# Side chains at the interface of a minibinder and an LprI-like domain

The surface this binder covers is built from helices and their neighbouring loops, and it mixes aromatic and aliphatic side chains with glycines, threonines and a few charges. It belongs to the target, a lysozyme inhibitor LprI-like N-terminal domain-containing protein from Sphingomonadaceae. All structures and binding effects described here are computed, not measured.

Target sequence: MPSFAEELGKDDPGWTAQCVKQAEQEGEGTGTLVYARCMVEHRERLQAAQTALVGRIGRVLAGKGPEGTDYKAAKSGFAEAQRHWTAFIGEDCAVVGDVFGYGTAQGLAGEECLIAHYTARNQQLRDLEANYLNP

Starting binder, 84 residues: DLDEDLARSLMAAYKALRDLSRDLQEAGVSESAPVSTTVPVPDNVAEAVAKIFGKDPYVKAEAKDGELTLSLKSLKDLIDFLRQ

Each trial alters the best design so far and is compared with it. Changes always refer to the binder.

## Helix 1

Trial 1. What does p.Met11Trp, a bulkier side chain in the middle of helix 1, do?

Result: Predicted affinity decreases, and the change is dropped. Binder Met11 rests against target Phe100 and Leu108. The tryptophan variant cannot be placed reliably, so a poor fit of its rigid rings is only an inference.

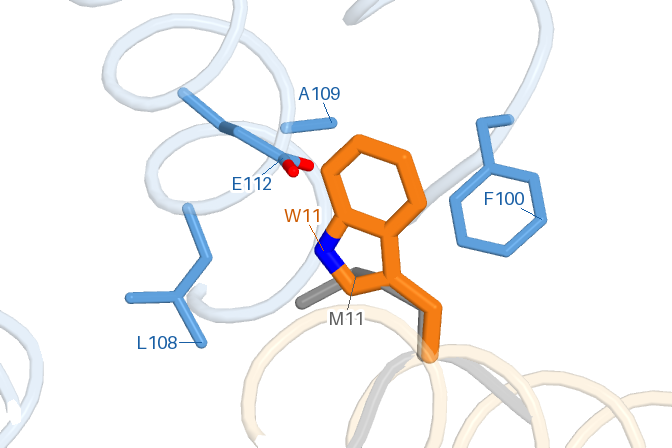
p.Met11Trp beside target Phe100, Leu108, Ala109 and Glu112, with the old side chain gray, the new one orange and target residues blue. In every panel, a dashed line is a polar contact in that particular model; the text counts only contacts that most of the models share.

Trial 2. How does p.Asp3His, near the start of the helix, fare?

Result: It ranks far worse. Binder Asp3 touches target Gly14 and Thr16 and hydrogen-bonds to the backbone of Trp15, Thr16 and Ala17. A carboxylate suits the exposed NH groups at the start of a target helix, and histidine probably cannot replace it, though the variant yields no dependable pose to check.

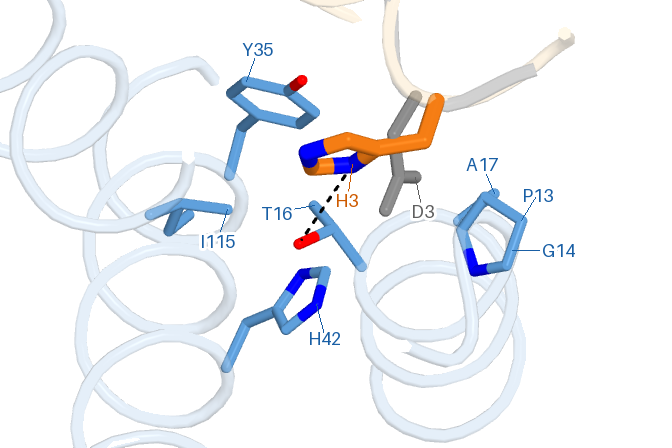
p.Asp3His with target Pro13, Gly14, Thr16 and Ala17.

Trial 3. What follows from p.Asp3Met/p.Met11Arg?

Result: The pair scores far below the start, which remains the best design so far. Again the binding geometry is uncertain. Methionine cannot reproduce the aspartate's hydrogen bonds, and arginine would bring charge to target Phe100 and Leu108. Either change could be responsible.

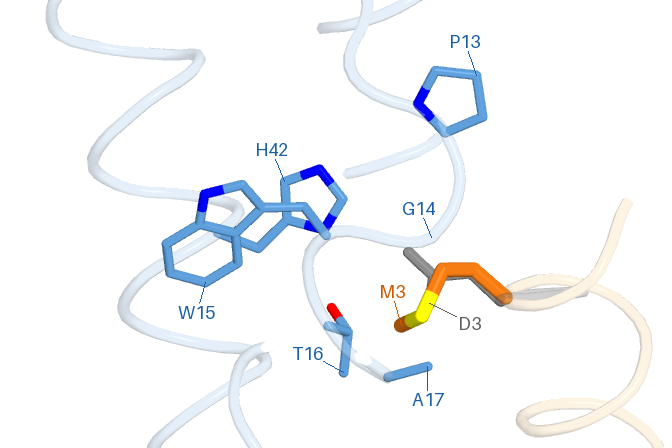
p.Asp3Met, laid onto the earlier design's pose, with target Gly14, Trp15, Thr16 and Ala17.

Trial 4. Farther along the helix, what is the effect of p.Arg18Met?

Result: Predicted affinity increases greatly, and the change is kept. Arginine contacts only target Tyr102, whereas methionine lies against Phe100, Gly101, Tyr102 and Ala105. An uncharged, flexible chain seems to suit this largely nonpolar patch. Elsewhere, binder Phe53 meets target Thr32, and binder Asp1 comes near the like charge of target Asp11.

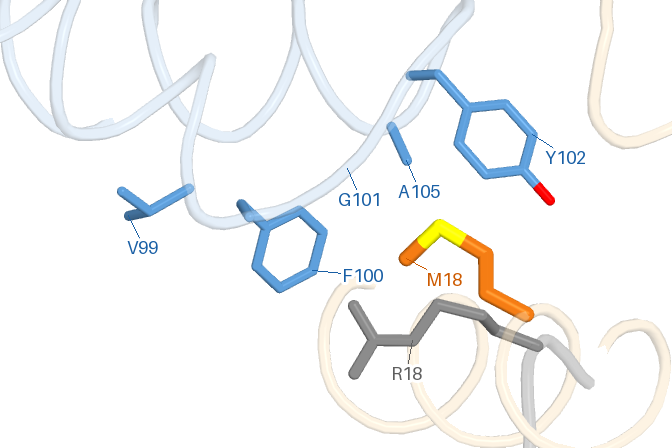
p.Arg18Met with target Phe100, Gly101, Tyr102 and Ala105.

## Helix 2 and the adjoining face of helix 1

Trial 5. What happens when p.Lys55Gly removes a side chain at the end of helix 2?

Result: The design ranks better and is carried forward. Lysine leans on target Thr30, while glycine only grazes Thr30 and Gly31. Binder Ile52 now trades its packing against target Gly31 for a hydrogen bond between their backbones. Glycine may let the two main chains settle closer.

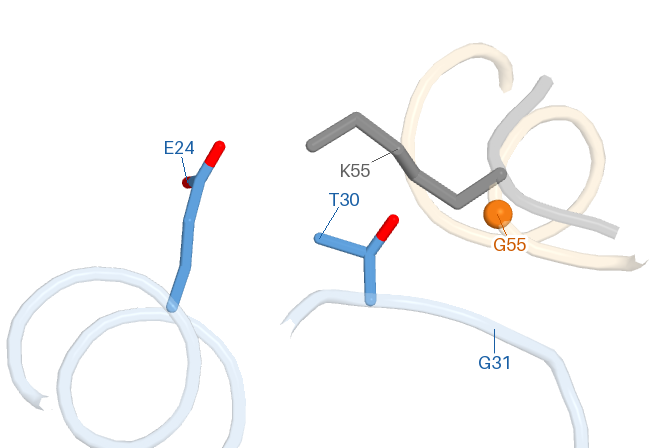
p.Lys55Gly with target Glu24, Thr30 and Gly31.

Trial 6. How does helix 1 respond to p.Ala7Pro/p.Tyr14Val?

Result: Predicted affinity decreases sharply, and neither change stays. Binder Tyr14 spans target Thr32, Phe100, Ala105 and Leu108, but valine reaches only Ala105. Binder Ala7 sits against target Glu112, which proline hardly touches. Lost aromatic packing and proline's tendency to distort helices are both plausible causes that this trial cannot separate.

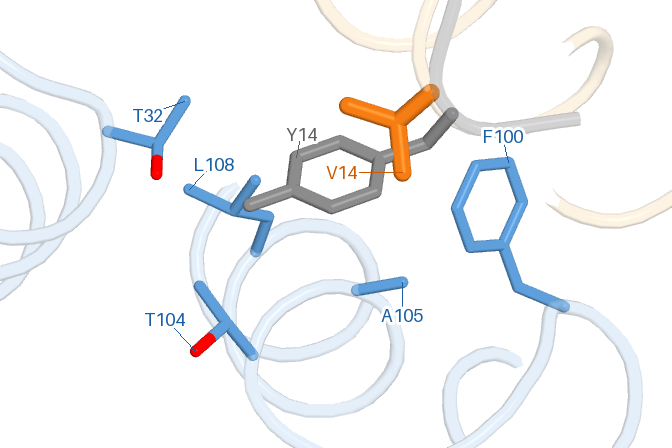
p.Tyr14Val with target Thr32, Phe100, Ala105 and Leu108.

Trial 7. What comes of p.Asp1Ser/p.Ala48Leu, at the N-terminus and in helix 2?

Result: The pair scores above the best design so far, and both changes are kept. Binder Ser1 touches target Pro13 and removes the like charge near target Asp11. Binder Leu48 reaches target Ala17 and Lys21, where alanine has no lasting contact. Binder Asp3 also gains a backbone hydrogen bond with target Pro13. Less repulsion, added packing or both may explain the gain.

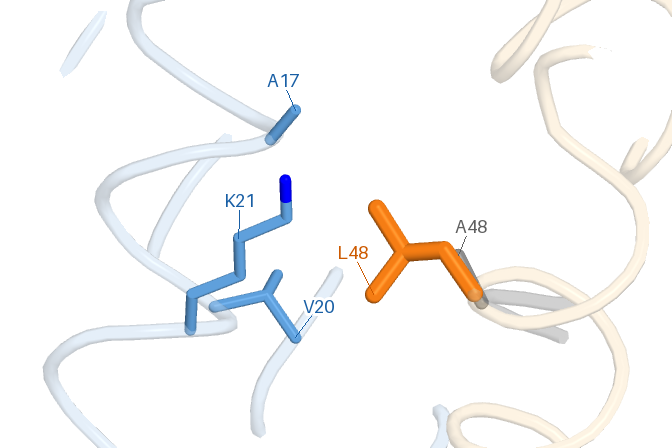
p.Ala48Leu with target Ala17, Val20 and Lys21.

Trial 8. What does reversing a helix 2 charge with p.Lys51Glu do?

Result: The ranking is about the same, so lysine stays. A salt bridge with target Glu24 gives way to neighbouring negative charges, while the binder's backbone hydrogen bond to target Thr30 persists. The salt bridge apparently contributes little, perhaps because water screens it.

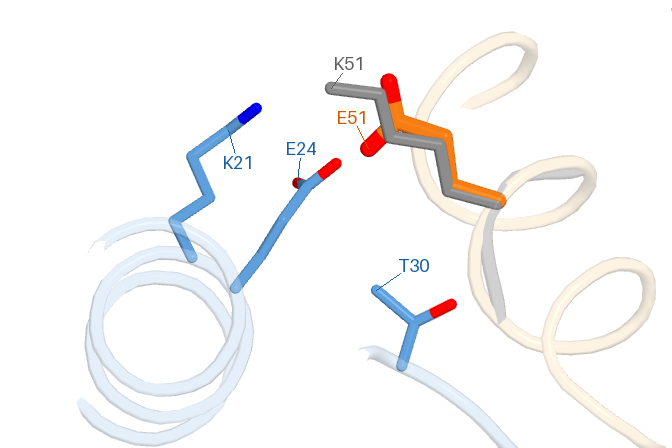
p.Lys51Glu with target Lys21, Glu24 and Thr30.

## Around target Phe100 and Tyr102

Trial 9. How does p.Leu82Ala, in helix 3, compare?

Result: It ranks worse and is set aside. Leucine presses against target Tyr102, which alanine scarcely reaches. Binder Met18 also loses that ring, and binder Tyr14 loses target Phe100 and its hydrogen bond to target Thr32. The leucine may therefore support its neighbours' packing as well.

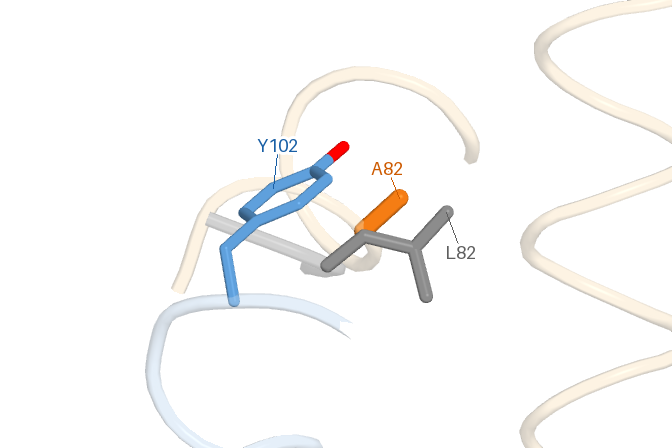
p.Leu82Ala with target Tyr102.

Trial 10. What does an aromatic ring from p.Met18Tyr do in helix 1?

Result: Predicted affinity is essentially unchanged, and methionine remains. Tyrosine covers the same target residues and adds a hydrogen bond to the backbone of target Tyr102. However, binder Tyr14 loses its hydrogen bond to target Thr32 and its contact with Leu108, so gains and losses may cancel.

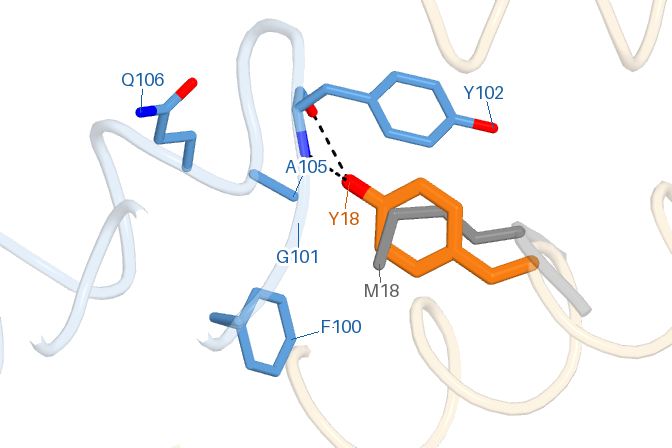
p.Met18Tyr with target Phe100, Gly101, Tyr102 and Ala105.

Trial 11. Where does p.Leu2Gln/p.Tyr14Ile, also in helix 1, place?

Result: It scores below the best design so far and is dropped. Glutamine preserves leucine's contact with target Ala17. Isoleucine only brushes target Phe100, Ala105 and Leu108 and cannot make tyrosine's hydrogen bond to Thr32. As in trial 6, the contacts suggest a cost to losing the ring, but neither trial isolates it.

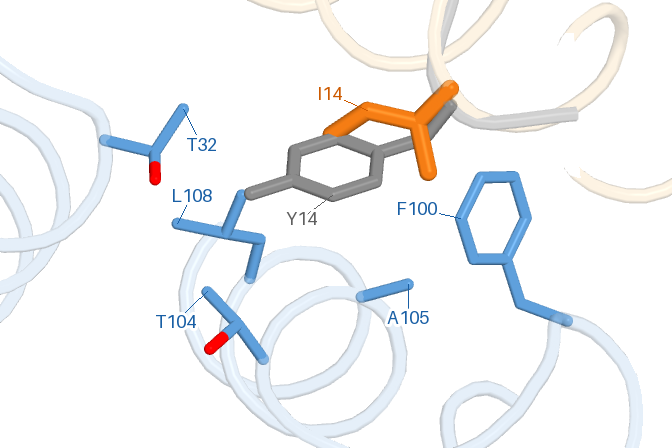
p.Tyr14Ile with target Thr32, Phe100, Ala105 and Leu108.

## Around the target's Thr30 loop

Trial 12. What is the outcome of p.Lys51Arg, which conserves the charge in helix 2?

Result: The two designs score about level, and lysine is retained. Arginine keeps both the salt bridge with target Glu24 and the backbone hydrogen bond to target Thr30. Together with trial 8, this suggests a position tolerant of long polar side chains of either charge.

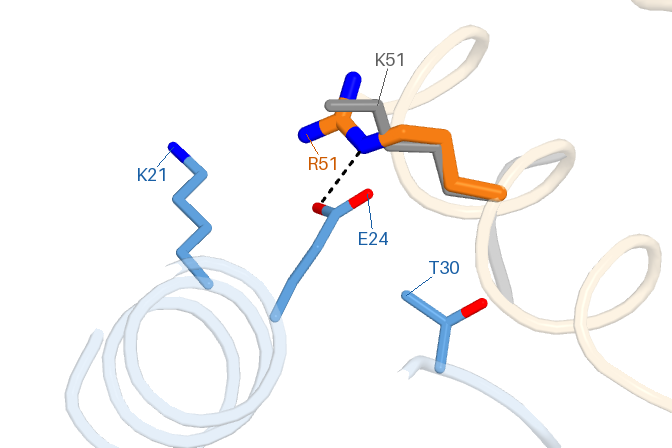
p.Lys51Arg with target Lys21, Glu24 and Thr30.

Trial 13. What does p.Met18Pro/p.Ile52Phe do across helices 1 and 2?

Result: The variant ranks far worse and is discarded. Binder Met18 normally covers the patch around target Phe100, while binder Ile52 fits against target Val20, Thr32 and Tyr35. Proline could bend helix 1, and phenylalanine could crowd its site, but no trustworthy pose is available to show either.

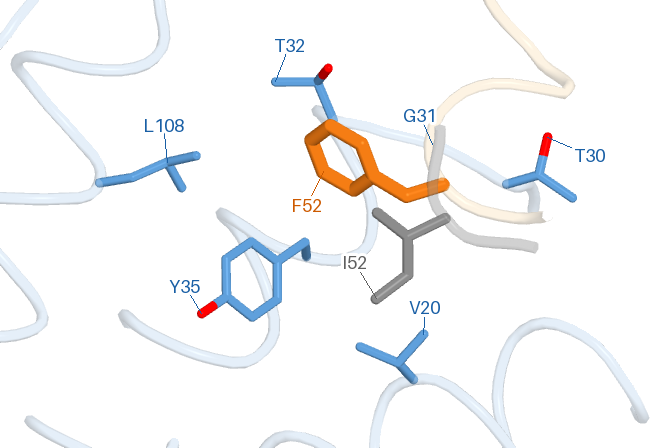
p.Ile52Phe, from the paired changes, with target Val20, Thr32, Tyr35 and Leu108.

Trial 14. And p.Ile52Phe alone?

Result: Predicted affinity decreases steeply, so this change suffices for a large loss. The ring keeps target Thr32 and Tyr35 and reaches Leu108, but gives up Val20 and isoleucine's main-chain hydrogen bonds with target Gly31 and Thr32. Binder Tyr14 also loses target Thr32. The extra bulk seems to pry the backbones apart.

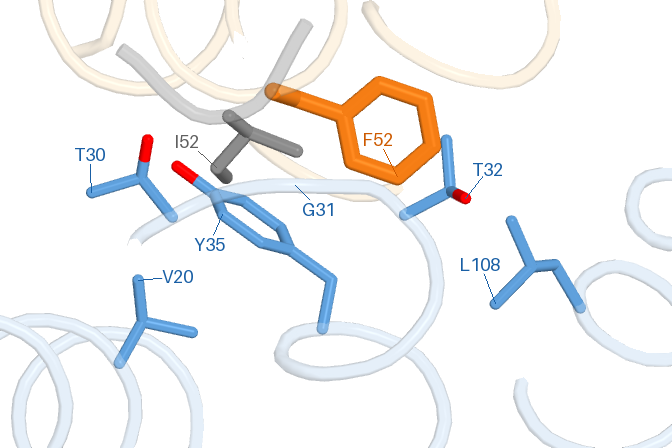
p.Ile52Phe with target Val20, Gly31, Thr32 and Tyr35.

Trial 15. How does p.Gly55Tyr affect the end of helix 2?

Result: It scores below the glycine design, which stays. Tyrosine makes fuller contact, lying against target Gly29 and Gly31, yet binder Ile52 loses its backbone hydrogen bonds with target Gly31 and Thr32. Those bonds are also absent with lysine here, suggesting that a large side chain obstructs them.

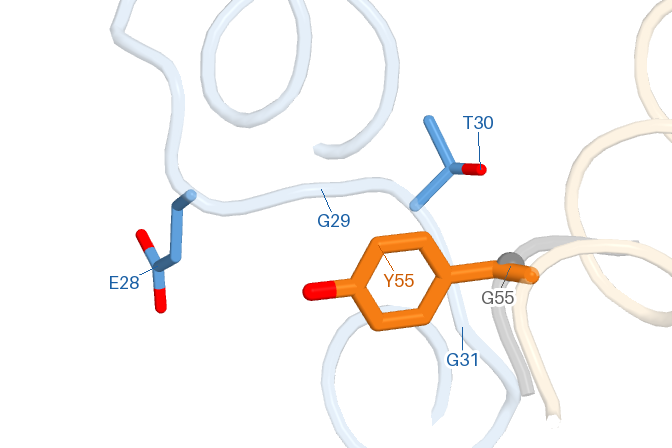
p.Gly55Tyr with target Glu28, Gly29, Thr30 and Gly31.

Trial 16. What about a ring bearing a hydroxyl, p.Ile52Tyr?

Result: This ranks far worse, and isoleucine stays. Tyrosine contacts target Gly31, Thr32 and Tyr35 but, like phenylalanine, forfeits Val20 and the backbone hydrogen bonds. The shared pattern points to ring size and shape as the likely problem.

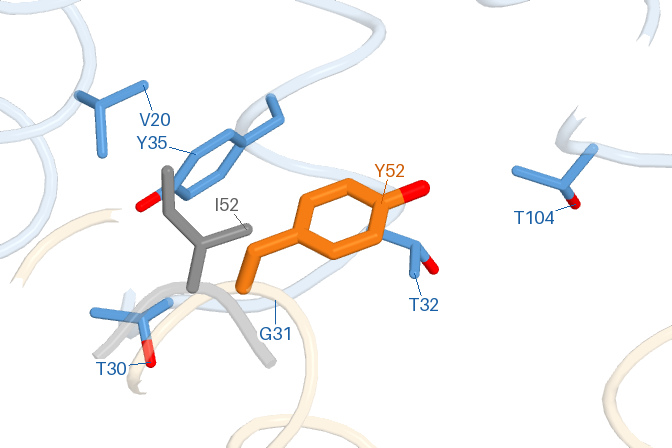
p.Ile52Tyr with target Val20, Gly31, Thr32 and Tyr35.

## The binder's N-terminal end

Trial 17. What results from shortening a helix 1 side chain with p.Leu6Val?

Result: Predicted affinity holds about steady, and leucine remains. Valine keeps target Tyr35 but loses Ala17, while binder Gln84 picks up target Leu33. Reaching target Ala17 from this position appears dispensable.

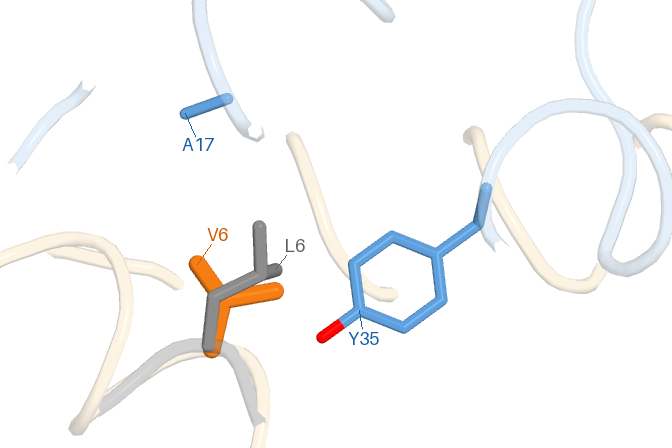
p.Leu6Val with target Ala17 and Tyr35.

Trial 18. How does p.Ser1Asn fare at the tip of the chain?

Result: It ranks about equally, so serine stays. Both residues touch target Pro13, and both are polar and uncharged, which may explain the tie. A new hydrogen bond from binder Gln84 to target Thr32 brings no evident benefit.

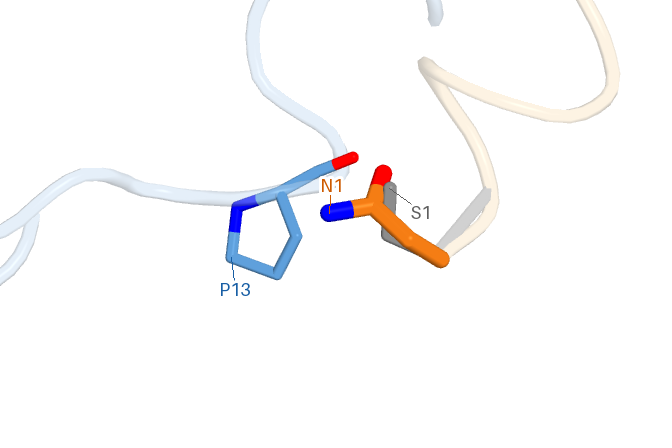
p.Ser1Asn with target Pro13.

## The whole interface

The best design overall carries p.Asp1Ser/p.Arg18Met/p.Ala48Leu/p.Lys55Gly. It ranks far better than the start, and its interface is predicted with confidence.

Its sequence: SLDEDLARSLMAAYKALMDLSRDLQEAGVSESAPVSTTVPVPDNVAELVAKIFGGDPYVKAEAKDGELTLSLKSLKDLIDFLRQ

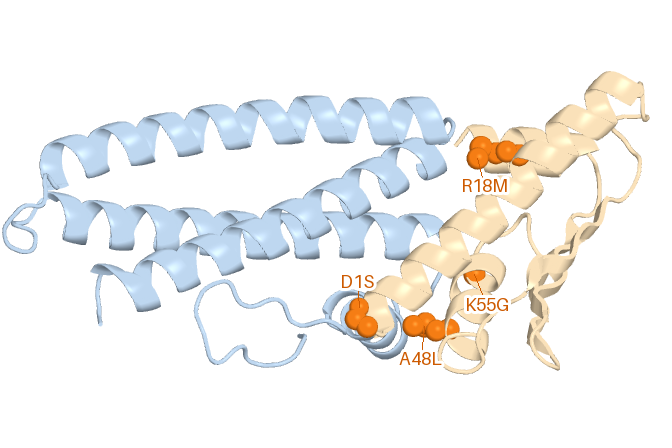
The final complex, with the target pale blue, the binder pale orange and side chains that differ from the start as orange spheres.

The predictions favor a binder that combines nonpolar packing with close hydrogen bonding to the target's backbone. For packing around target Phe100 and Tyr102, they favor methionine or tyrosine over arginine at binder position 18, leucine at 82 and probably methionine at 11. Tyrosine at 14 also looks important, although it is only replaced alongside other changes.

For the backbone bonds, they favor aspartate at binder position 3, facing target Trp15 to Ala17, and isoleucine at 52 with glycine at 55, facing target Gly31 and Thr32. A neutral residue at binder position 1 and leucine at 48 are favored as a pair. Position 51 accepts either charge, and position 6 accepts leucine or valine.

The changes to avoid, by these predictions, are aromatic rings at binder positions 52 and 55, tryptophan at 11, loss of the aspartate at 3, and shorter side chains at 82 and probably 14. Proline in helix 1 is suspect on chemical grounds, though never tested alone.